Biochemist: The target is an Smr domain-containing protein from Suillus.

Target sequence: MEEHFKQSQEAFARDERALAKQLSLKGQEHKANMVRLDKVASTKIFQENNQGLMPDTVDLHGLFVPEAKIYFGNAVRGARDCGELSLHVIVGRGNHSENNIARIKPAIQEYGRSLGLDVGVDPFNNGCLVVSLDPS

Starting minibinder: SEEARRLLDEFARAFEALAEDPDATPEEVEGALYGALELFIEQIGPDNAGALLEIRRLAQEARDRVEERLAQ

Modelled complex:
Amino acid sequence: MEEHFKQSQEAFARDERALAKQLSLKGQEHKANMVRLDKVASTKIFQENNQGLMPDTVDLHGLFVPEAKIYFGNAVRGARDCGELSLHVIVGRGNHSENNIARIKPAIQEYGRSLGLDVGVDPFNNGCLVVSLDPS
Amino acid sequence: SEEARRLLDEFARAFEALAEDPDATPEEVEGALYGALELFIEQIGPDNAGALLEIRRLAQEARDRVEERLAQ
Repeated sequence: MEEHFKQSQEAFARDERALAKQLSLKGQEHKANMVRLDKVASTKIFQENNQGLMPDTVDLHGLFVPEAKIYFGNAVRGARDCGELSLHVIVGRGNHSENNIARIKPAIQEYGRSLGLDVGVDPFNNGCLVVSLDPS
Repeated sequence: SEEARRLLDEFARAFEALAEDPDATPEEVEGALYGALELFIEQIGPDNAGALLEIRRLAQEARDRVEERLAQ
């Protein structure tokens, strides 16, 4: 009796470990797939939205906040390297832009100010921030 | 294209159904986002930035409505 019970418990435990491994691999695959899909989407959105813009302008609309912070930092460095005195940051564009403005705008304002940047709002365009790059 | 537009219309209806479902969770909306992105890229391709942005917008609106309901 005890030997059969023990063998049954060991078989059940083996099945649970195999299942646990399958679920872990599935979860890792799911997470990796999410990261891949986010990268595809953010890369294509950023490239298309910024094609043909002047070096003093960056368009972050349609990006998730972590993505927007990365591209913002790159744009600040790029604008400084080009000698621009300001960077215009689009955080909302077109119809239904309120969700972008509500999420990206305050995040970029806070992040930019934490880097020591002067970040204001375009008084004529609520969906655009203006970052001063003037060293004086 | 017409195929991309039809698929986007189906996604819009699916996200609206999630937003109206009193039992929907933010996790279900997130799953639908990645399911829609994957299906669109598979059937149409990854090069239509406007469509990828629209899918993200639809999902965010649905998630906001679901989270707002849960907060009440």

All structures and binding outcomes here are computed predictions, not measurements.

What happens with binder edits Leu53Lys and Gln60His? Leu53 rests on target Ile45 and Gly62, Gln60 on target Arg103.

Structural biologist: The variant comes out behind in the prediction. Lys53 adds hydrogen bonds to target Asn49 and His61, and His60 adds one to Arg103, so the contacts don't explain the loss.

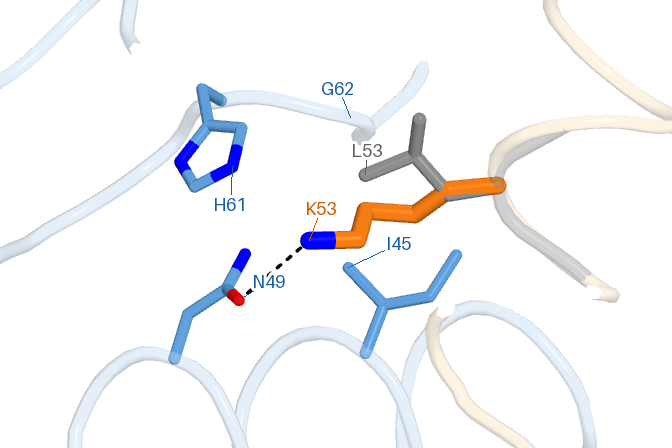
Leu53Lys beside target Ile45, Asn49, His61 and Gly62, with the old side chain gray, the new orange and target residues blue. In every panel, a dashed line is a polar contact in that particular model; the text follows the consensus of the predictions, so the two can differ.

Biochemist: What about Glu30Gln, Ala49Leu, Arg56Lys and Asp64Glu? On the target, Glu30 touches Met34, Ala49 touches Lys44 and Glu48, Arg56 salt-bridges Asp38 and Glu67, and Asp64 pairs with Arg103.

Structural biologist: They are predicted to be very harmful. No reliable binding arrangement emerges, and no single edit can be blamed.

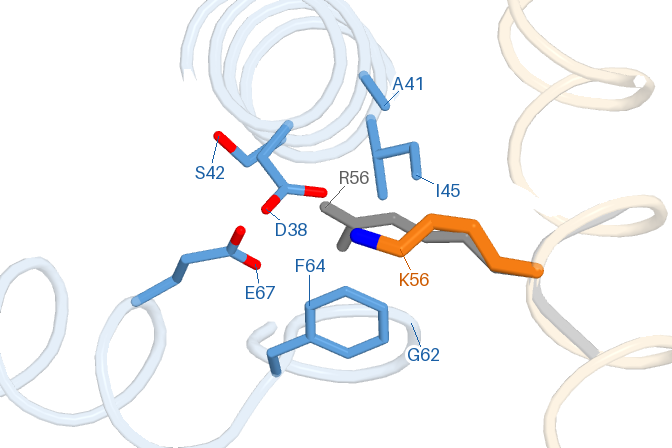
Arg56Lys near target Asp38, Phe64 and Glu67.

Biochemist: And Ala49Met with Asp64Val, at those Lys44, Glu48 and Arg103 contacts?

Structural biologist: The modelled interaction gets much weaker, with no trustworthy placement. Methionine may crowd the target helix, and valine cannot form a salt bridge.

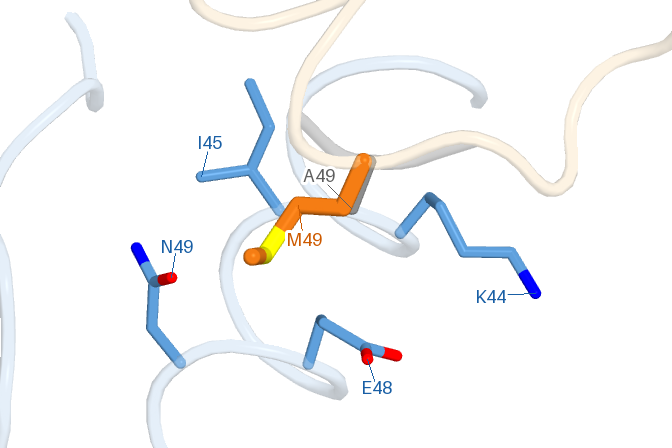
Ala49Met near target Lys44, Ile45 and Glu48.

Biochemist: Ile41Val with Arg56Phe? Ile41 grazes target Leu37 and Val40, while Arg56 lies on target Phe64 and bridges the two acids.

Structural biologist: This is expected to hurt badly, and the binder's position becomes uncertain. Removing the positive charge between Asp38 and Glu67 is a plausible cause.

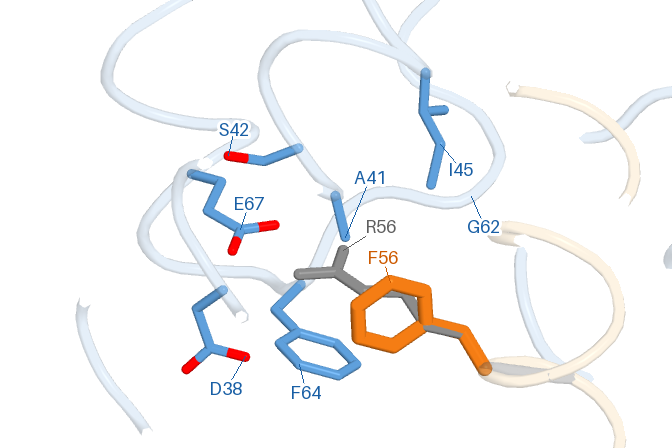
Arg56Phe near target Asp38, Phe64 and Glu67.

Biochemist: Tyr34Met and Leu53Met? Tyr34 covers target Met34, Leu37 and Asp38, hydrogen-bonding to the last; Leu53 meets target Ile45 and Gly62.

Structural biologist: The prediction puts them far behind. Position 53 keeps its neighbours and adds target His61, but position 34 retains only target Met34. Tyrosine's ring and hydroxyl are probably missed.

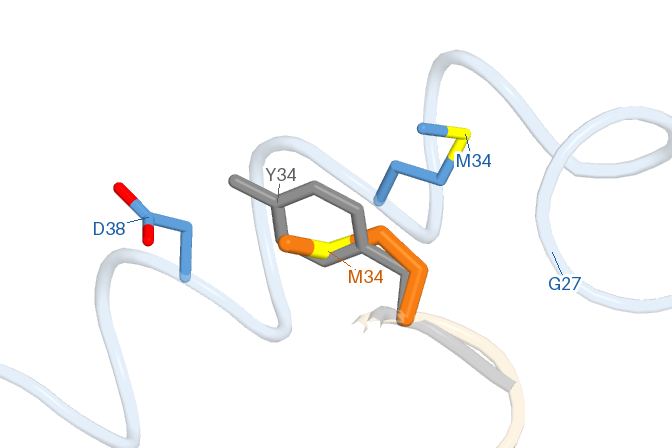
Tyr34Met beside target Met34 and Asp38.

Biochemist: Leu37Tyr and Glu61Tyr? Binder Leu37 contacts the target's own Leu37, and Glu61 brushes target His96 and Asn99.

Structural biologist: The modelled interaction weakens. Tyr37 adds target Ala41 and a hydrogen bond to Asp38, but Tyr61 finds no lasting partner, and binder Glu38 leaves target Leu37. The larger ring may disturb nearby packing.

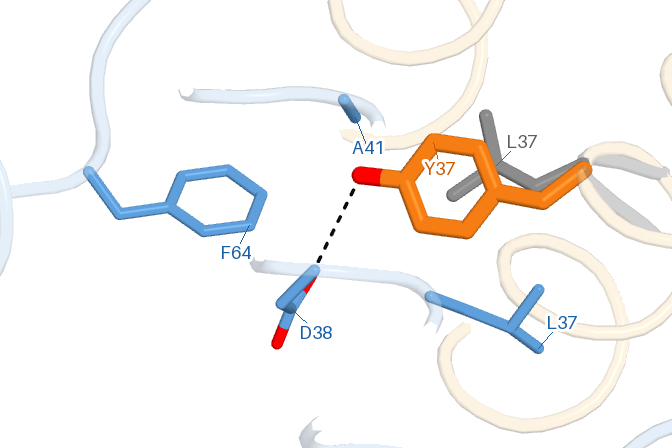
Leu37Tyr beside target Leu37, Asp38 and Ala41.

Biochemist: Asp47Asn, Ala51Gly, Arg57Trp and Gln60Met? Loop residue Asp47 salt-bridges target Lys44, Ala51 has no steady partner, and Arg57 and Gln60 touch target His96 and Arg103 respectively.

Structural biologist: Together they are predicted to be helpful, making this variant the incumbent. Asn47 hydrogen-bonds to Lys44, Trp57 packs against and hydrogen-bonds to His96, and Met60 adds target Phe64. Better nonpolar coverage may explain it, though no edit is isolated.

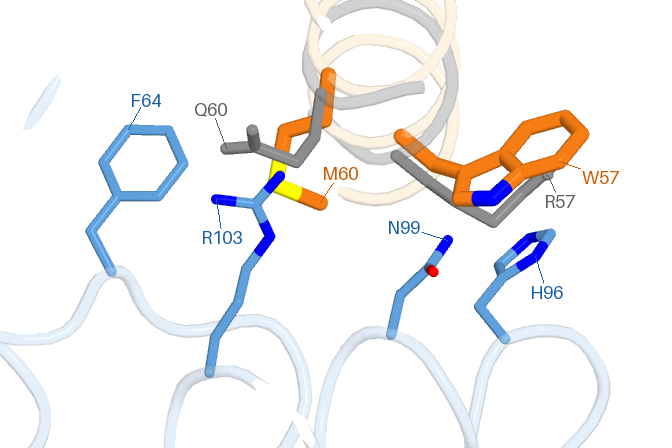
Gln60Met and Arg57Trp beside target Phe64, His96 and Arg103.

Biochemist: Tyr34Trp and Ala49Arg? Tyr34 bonds to target Asp38, and Ala49 sits against target Lys44 and Glu48.

Structural biologist: They fall far behind the incumbent in the prediction, without a dependable pose. Both larger side chains may be hard to accommodate.

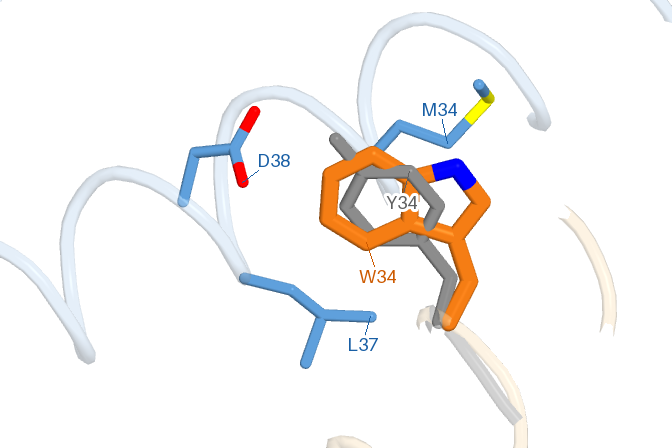
Tyr34Trp near target Met34, Leu37 and Asp38.

Biochemist: Ala49Leu and Asp64Glu as a pair? Ala49 still faces target Lys44 and Glu48, and Asp64 pairs with target Arg103.

Structural biologist: They are expected to hurt greatly; again the binder cannot be placed reliably. Glu64 keeps its charge, so I suspect crowding at 49.

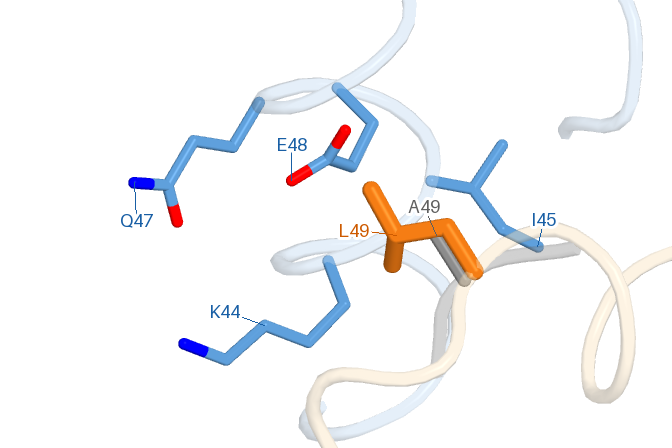
Ala49Leu near target Lys44, Ile45 and Glu48.

Biochemist: Gly31Ala, Ile41Val, Asn48Glu and Trp57Arg? Gly31 and Asn48 lack steady contacts, Ile41 meets target Val40, and Trp57 bonds to target His96.

Structural biologist: This set is predicted to be harmful. Val41 only skims Val40, and Arg57 touches His96 without the hydrogen bond. Either loss could matter.

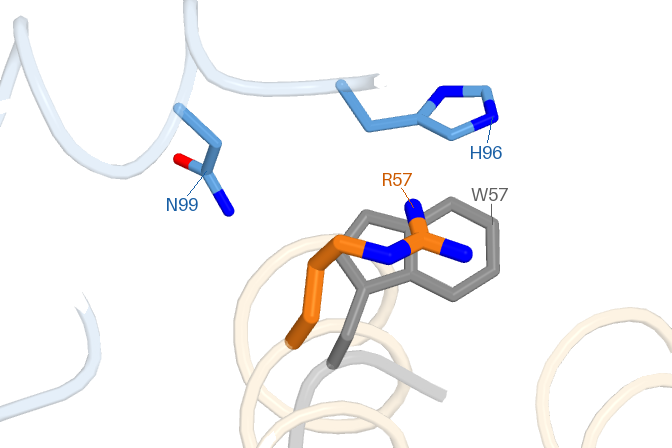
Trp57Arg beside target His96 and Asn99.

Biochemist: Leu53Lys with Ala62Ser? Leu53 lies on target Ile45 and Gly62; Ala62 has no regular contact.

Structural biologist: The modelled interaction gets stronger, and both edits carry forward. Lysine's hydrocarbon stem preserves the packing while its amine bonds to target Asn49 and His61, which probably helps. Ser62 stays unengaged, and Trp57 trades its His96 hydrogen bond for contact with target Asn99. Lys53's earlier loss may reflect His60 or the different background.

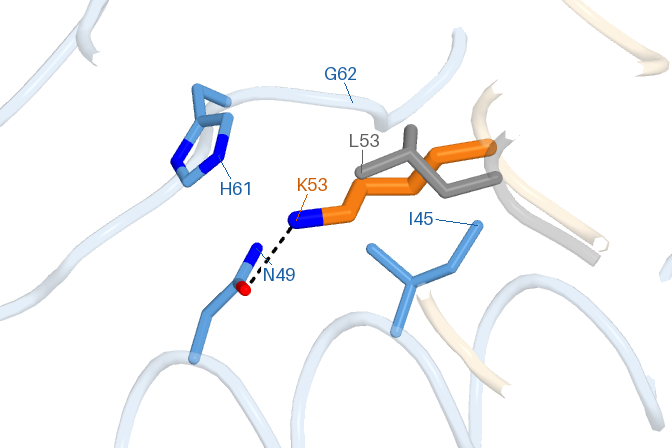
Leu53Lys beside target Ile45, Asn49, His61 and Gly62.

Biochemist: Leu37Glu and Glu38Lys? Both binder residues touch target Leu37, the first only lightly, and Glu38 salt-bridges target Arg36.

Structural biologist: The variant comes out far behind in the prediction. Glu37 approaches target Asp38, and Lys38 loses the salt bridge, so both charges look mismatched.

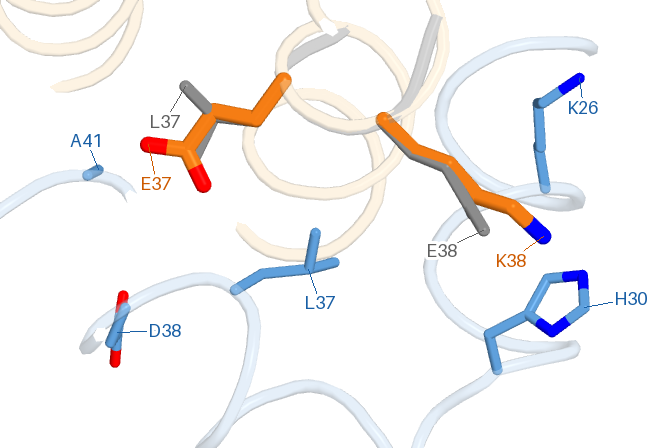
Glu38Lys and Leu37Glu near target Lys26, Leu37 and Asp38.

Biochemist: Trp57Arg and Met60Arg? Trp57 covers target His96 and Asn99, and Met60 covers target Phe64 and Arg103.

Structural biologist: The modelled interaction becomes much weaker. Arg57 keeps only His96, while Arg60 leaves Phe64 and sits near Arg103, where repulsion is likely.

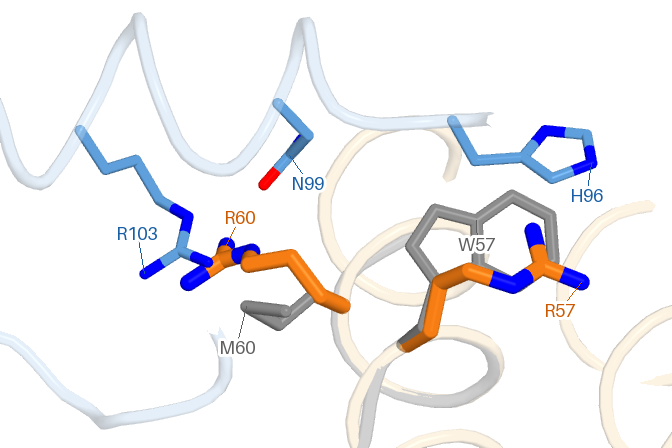
Met60Arg and Trp57Arg beside target His96, Asn99 and Arg103.

Biochemist: Asn47Asp with Trp57Arg? Asn47 hydrogen-bonds to target Lys44, and Trp57 spans target His96 and Asn99.

Structural biologist: That is expected to hurt. Asp47 restores a salt bridge, but Arg57 misses Asn99, and binder Glu54 loses its hold on His96. Every return to Arg57 has lost, suggesting tryptophan suits this patch better.

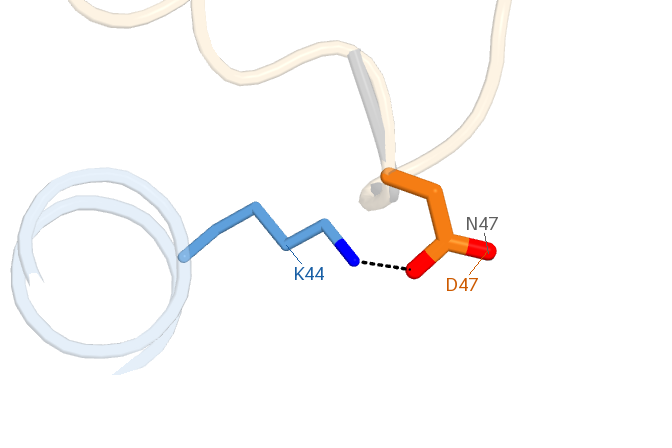
Asn47Asp beside target Lys44.

Biochemist: Glu38Arg and Arg56Lys? Glu38 pairs with target Arg36, and Arg56 with target Asp38 and Glu67.

Structural biologist: They are predicted to be strongly harmful. Lys56 keeps both salt bridges, whereas Arg38 loses its own. The charge reversal is suspect, though lysine may also substitute imperfectly for arginine's broad, flat tip.

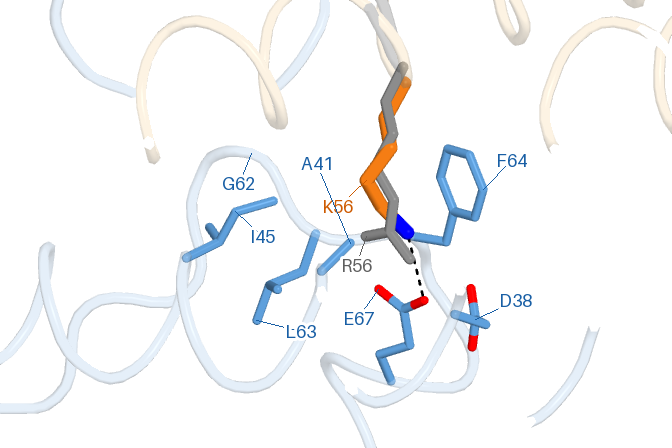
Arg56Lys beside target Asp38, Phe64 and Glu67.

Biochemist: Gln43Arg and Leu52Tyr? Gln43 makes no steady contact, and Leu52 leans on target Lys44 and Ile45.

Structural biologist: This variant comes out ahead in the prediction and becomes the incumbent. Tyr52 extends the packing to target Val40 and Ala41, while Arg43 finds no partner. The ring's wider coverage of that helix is the likelier reason.

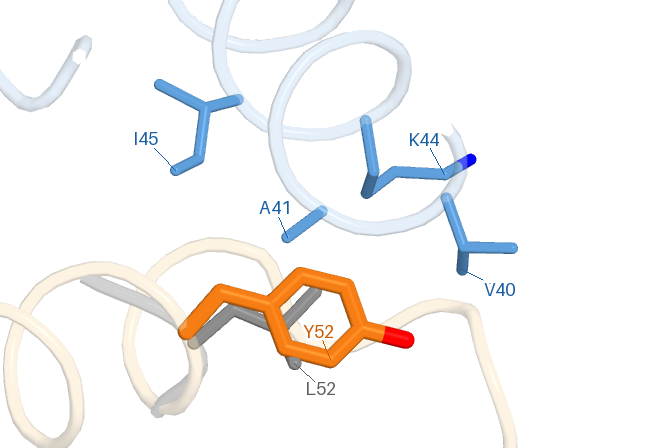
Leu52Tyr beside target Val40, Ala41, Lys44 and Ile45.

Biochemist: Tyr34Trp and Gly35Val? Tyr34 spans target Met34, Leu37 and Asp38; Gly35 just brushes target Leu23 and Gly27.

Structural biologist: The modelled interaction weakens sharply. The binder shifts, Trp34 keeps only Met34, Val35 meets target His4, and first-helix contacts with target Glu16 and Leu23 disappear. Added bulk probably dislodges it.

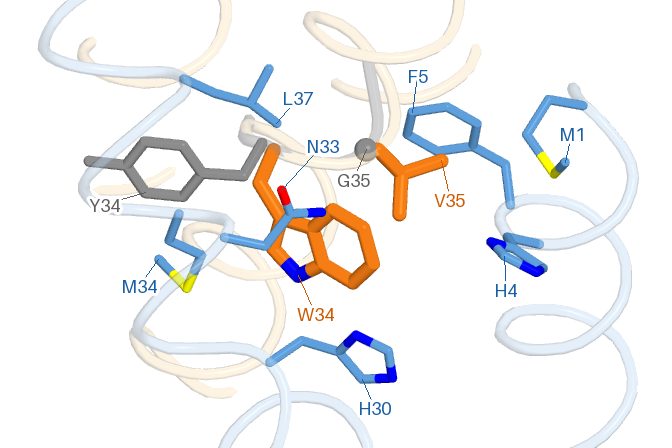
Tyr34Trp and Gly35Val near target His4, Met34 and Leu37.

Biochemist: Ala17Leu, Glu30Asp, Gly31Leu and Glu54Ser? On the target, Ala17 touches Glu16 and Arg17, Glu30 grazes Met34, Gly31 skims Leu23, Ser24, Gly27 and Gln28, and Glu54 hydrogen-bonds to His96.

Structural biologist: They are expected to hurt considerably. Leu17, Asp30 and Ser54 have no steady contacts, and Leu31 merely grazes target His30. The leucines may prevent close approach, and serine seems too short to reach His96.

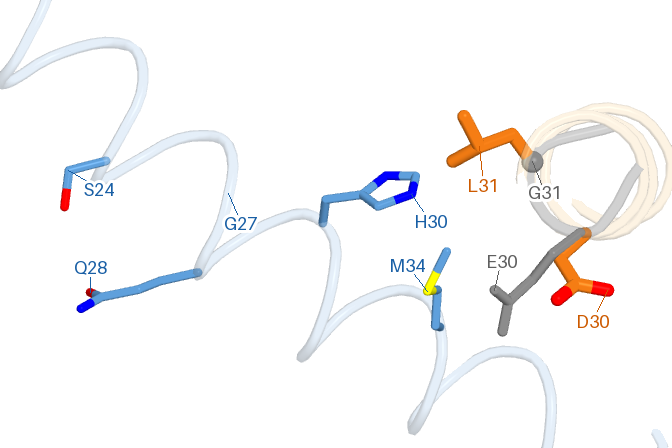
Gly31Leu and Glu30Asp near target Ser24, Gly27, His30 and Met34.

Biochemist: Asp21Gln, Ala36Gln, Ala49Ser and Arg56Ile? Asp21 and Ala36 lightly touch target Arg17 and Leu23 respectively, Ala49 meets target Lys44, Ile45 and Glu48, and Arg56 bridges the acids.

Structural biologist: The prediction leaves them far behind, with no credible pose. Losing Arg56's charge is a likely contributor.

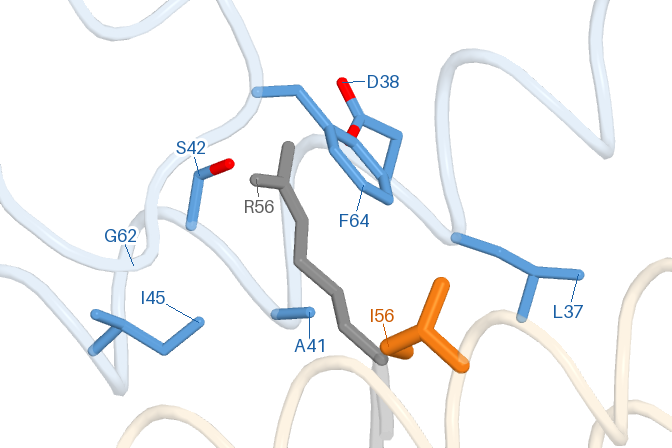
Arg56Ile near target Asp38, Ile45 and Phe64.

Biochemist: Which design is best overall?

Structural biologist: The one carrying Gln43Arg, Asp47Asn, Ala51Gly, Leu52Tyr, Leu53Lys, Arg57Trp, Gln60Met and Ala62Ser. It is predicted to bind far better than the start, with a confidently modelled interface.

Its sequence: SEEARRLLDEFARAFEALAEDPDATPEEVEGALYGALELFIERIGPNNAGGYKEIRWLAMESRDRVEERLAQ

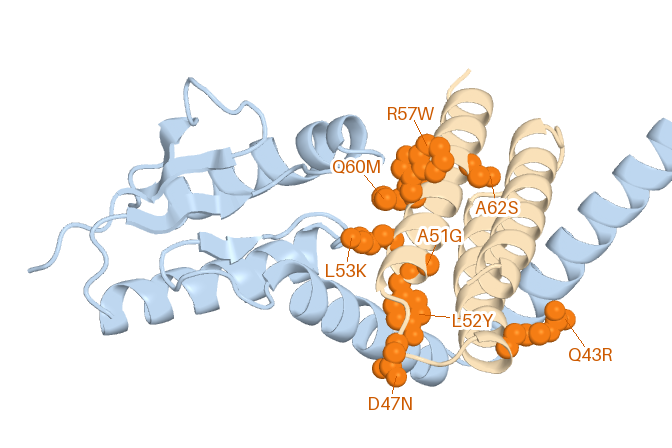
The final complex, target pale blue and binder pale orange, with changed side chains as orange spheres.

Biochemist: What does this target want from a binder?

Structural biologist: Mostly from grouped edits, the predictions favor Arg56 between target Asp38 and Glu67, and Tyr34 packing on target Met34 and Leu37 while bonding to Asp38. Along the target's Val40 to Asn49 stretch, they favor a small Ala49, an aromatic Tyr52 and a long, hydrogen-bonding Lys53. Glu54 and Trp57 suit target His96, and nonpolar Met60 suits target Phe64 and Arg103. The binder's first helix adds contacts from target Phe12 to Leu23.

They disfavor bulk at binder positions 17, 31, 35 and 49, replacing Tyr34 or Arg56, negative charge at 37, and positive charge at 38, 57 or 60.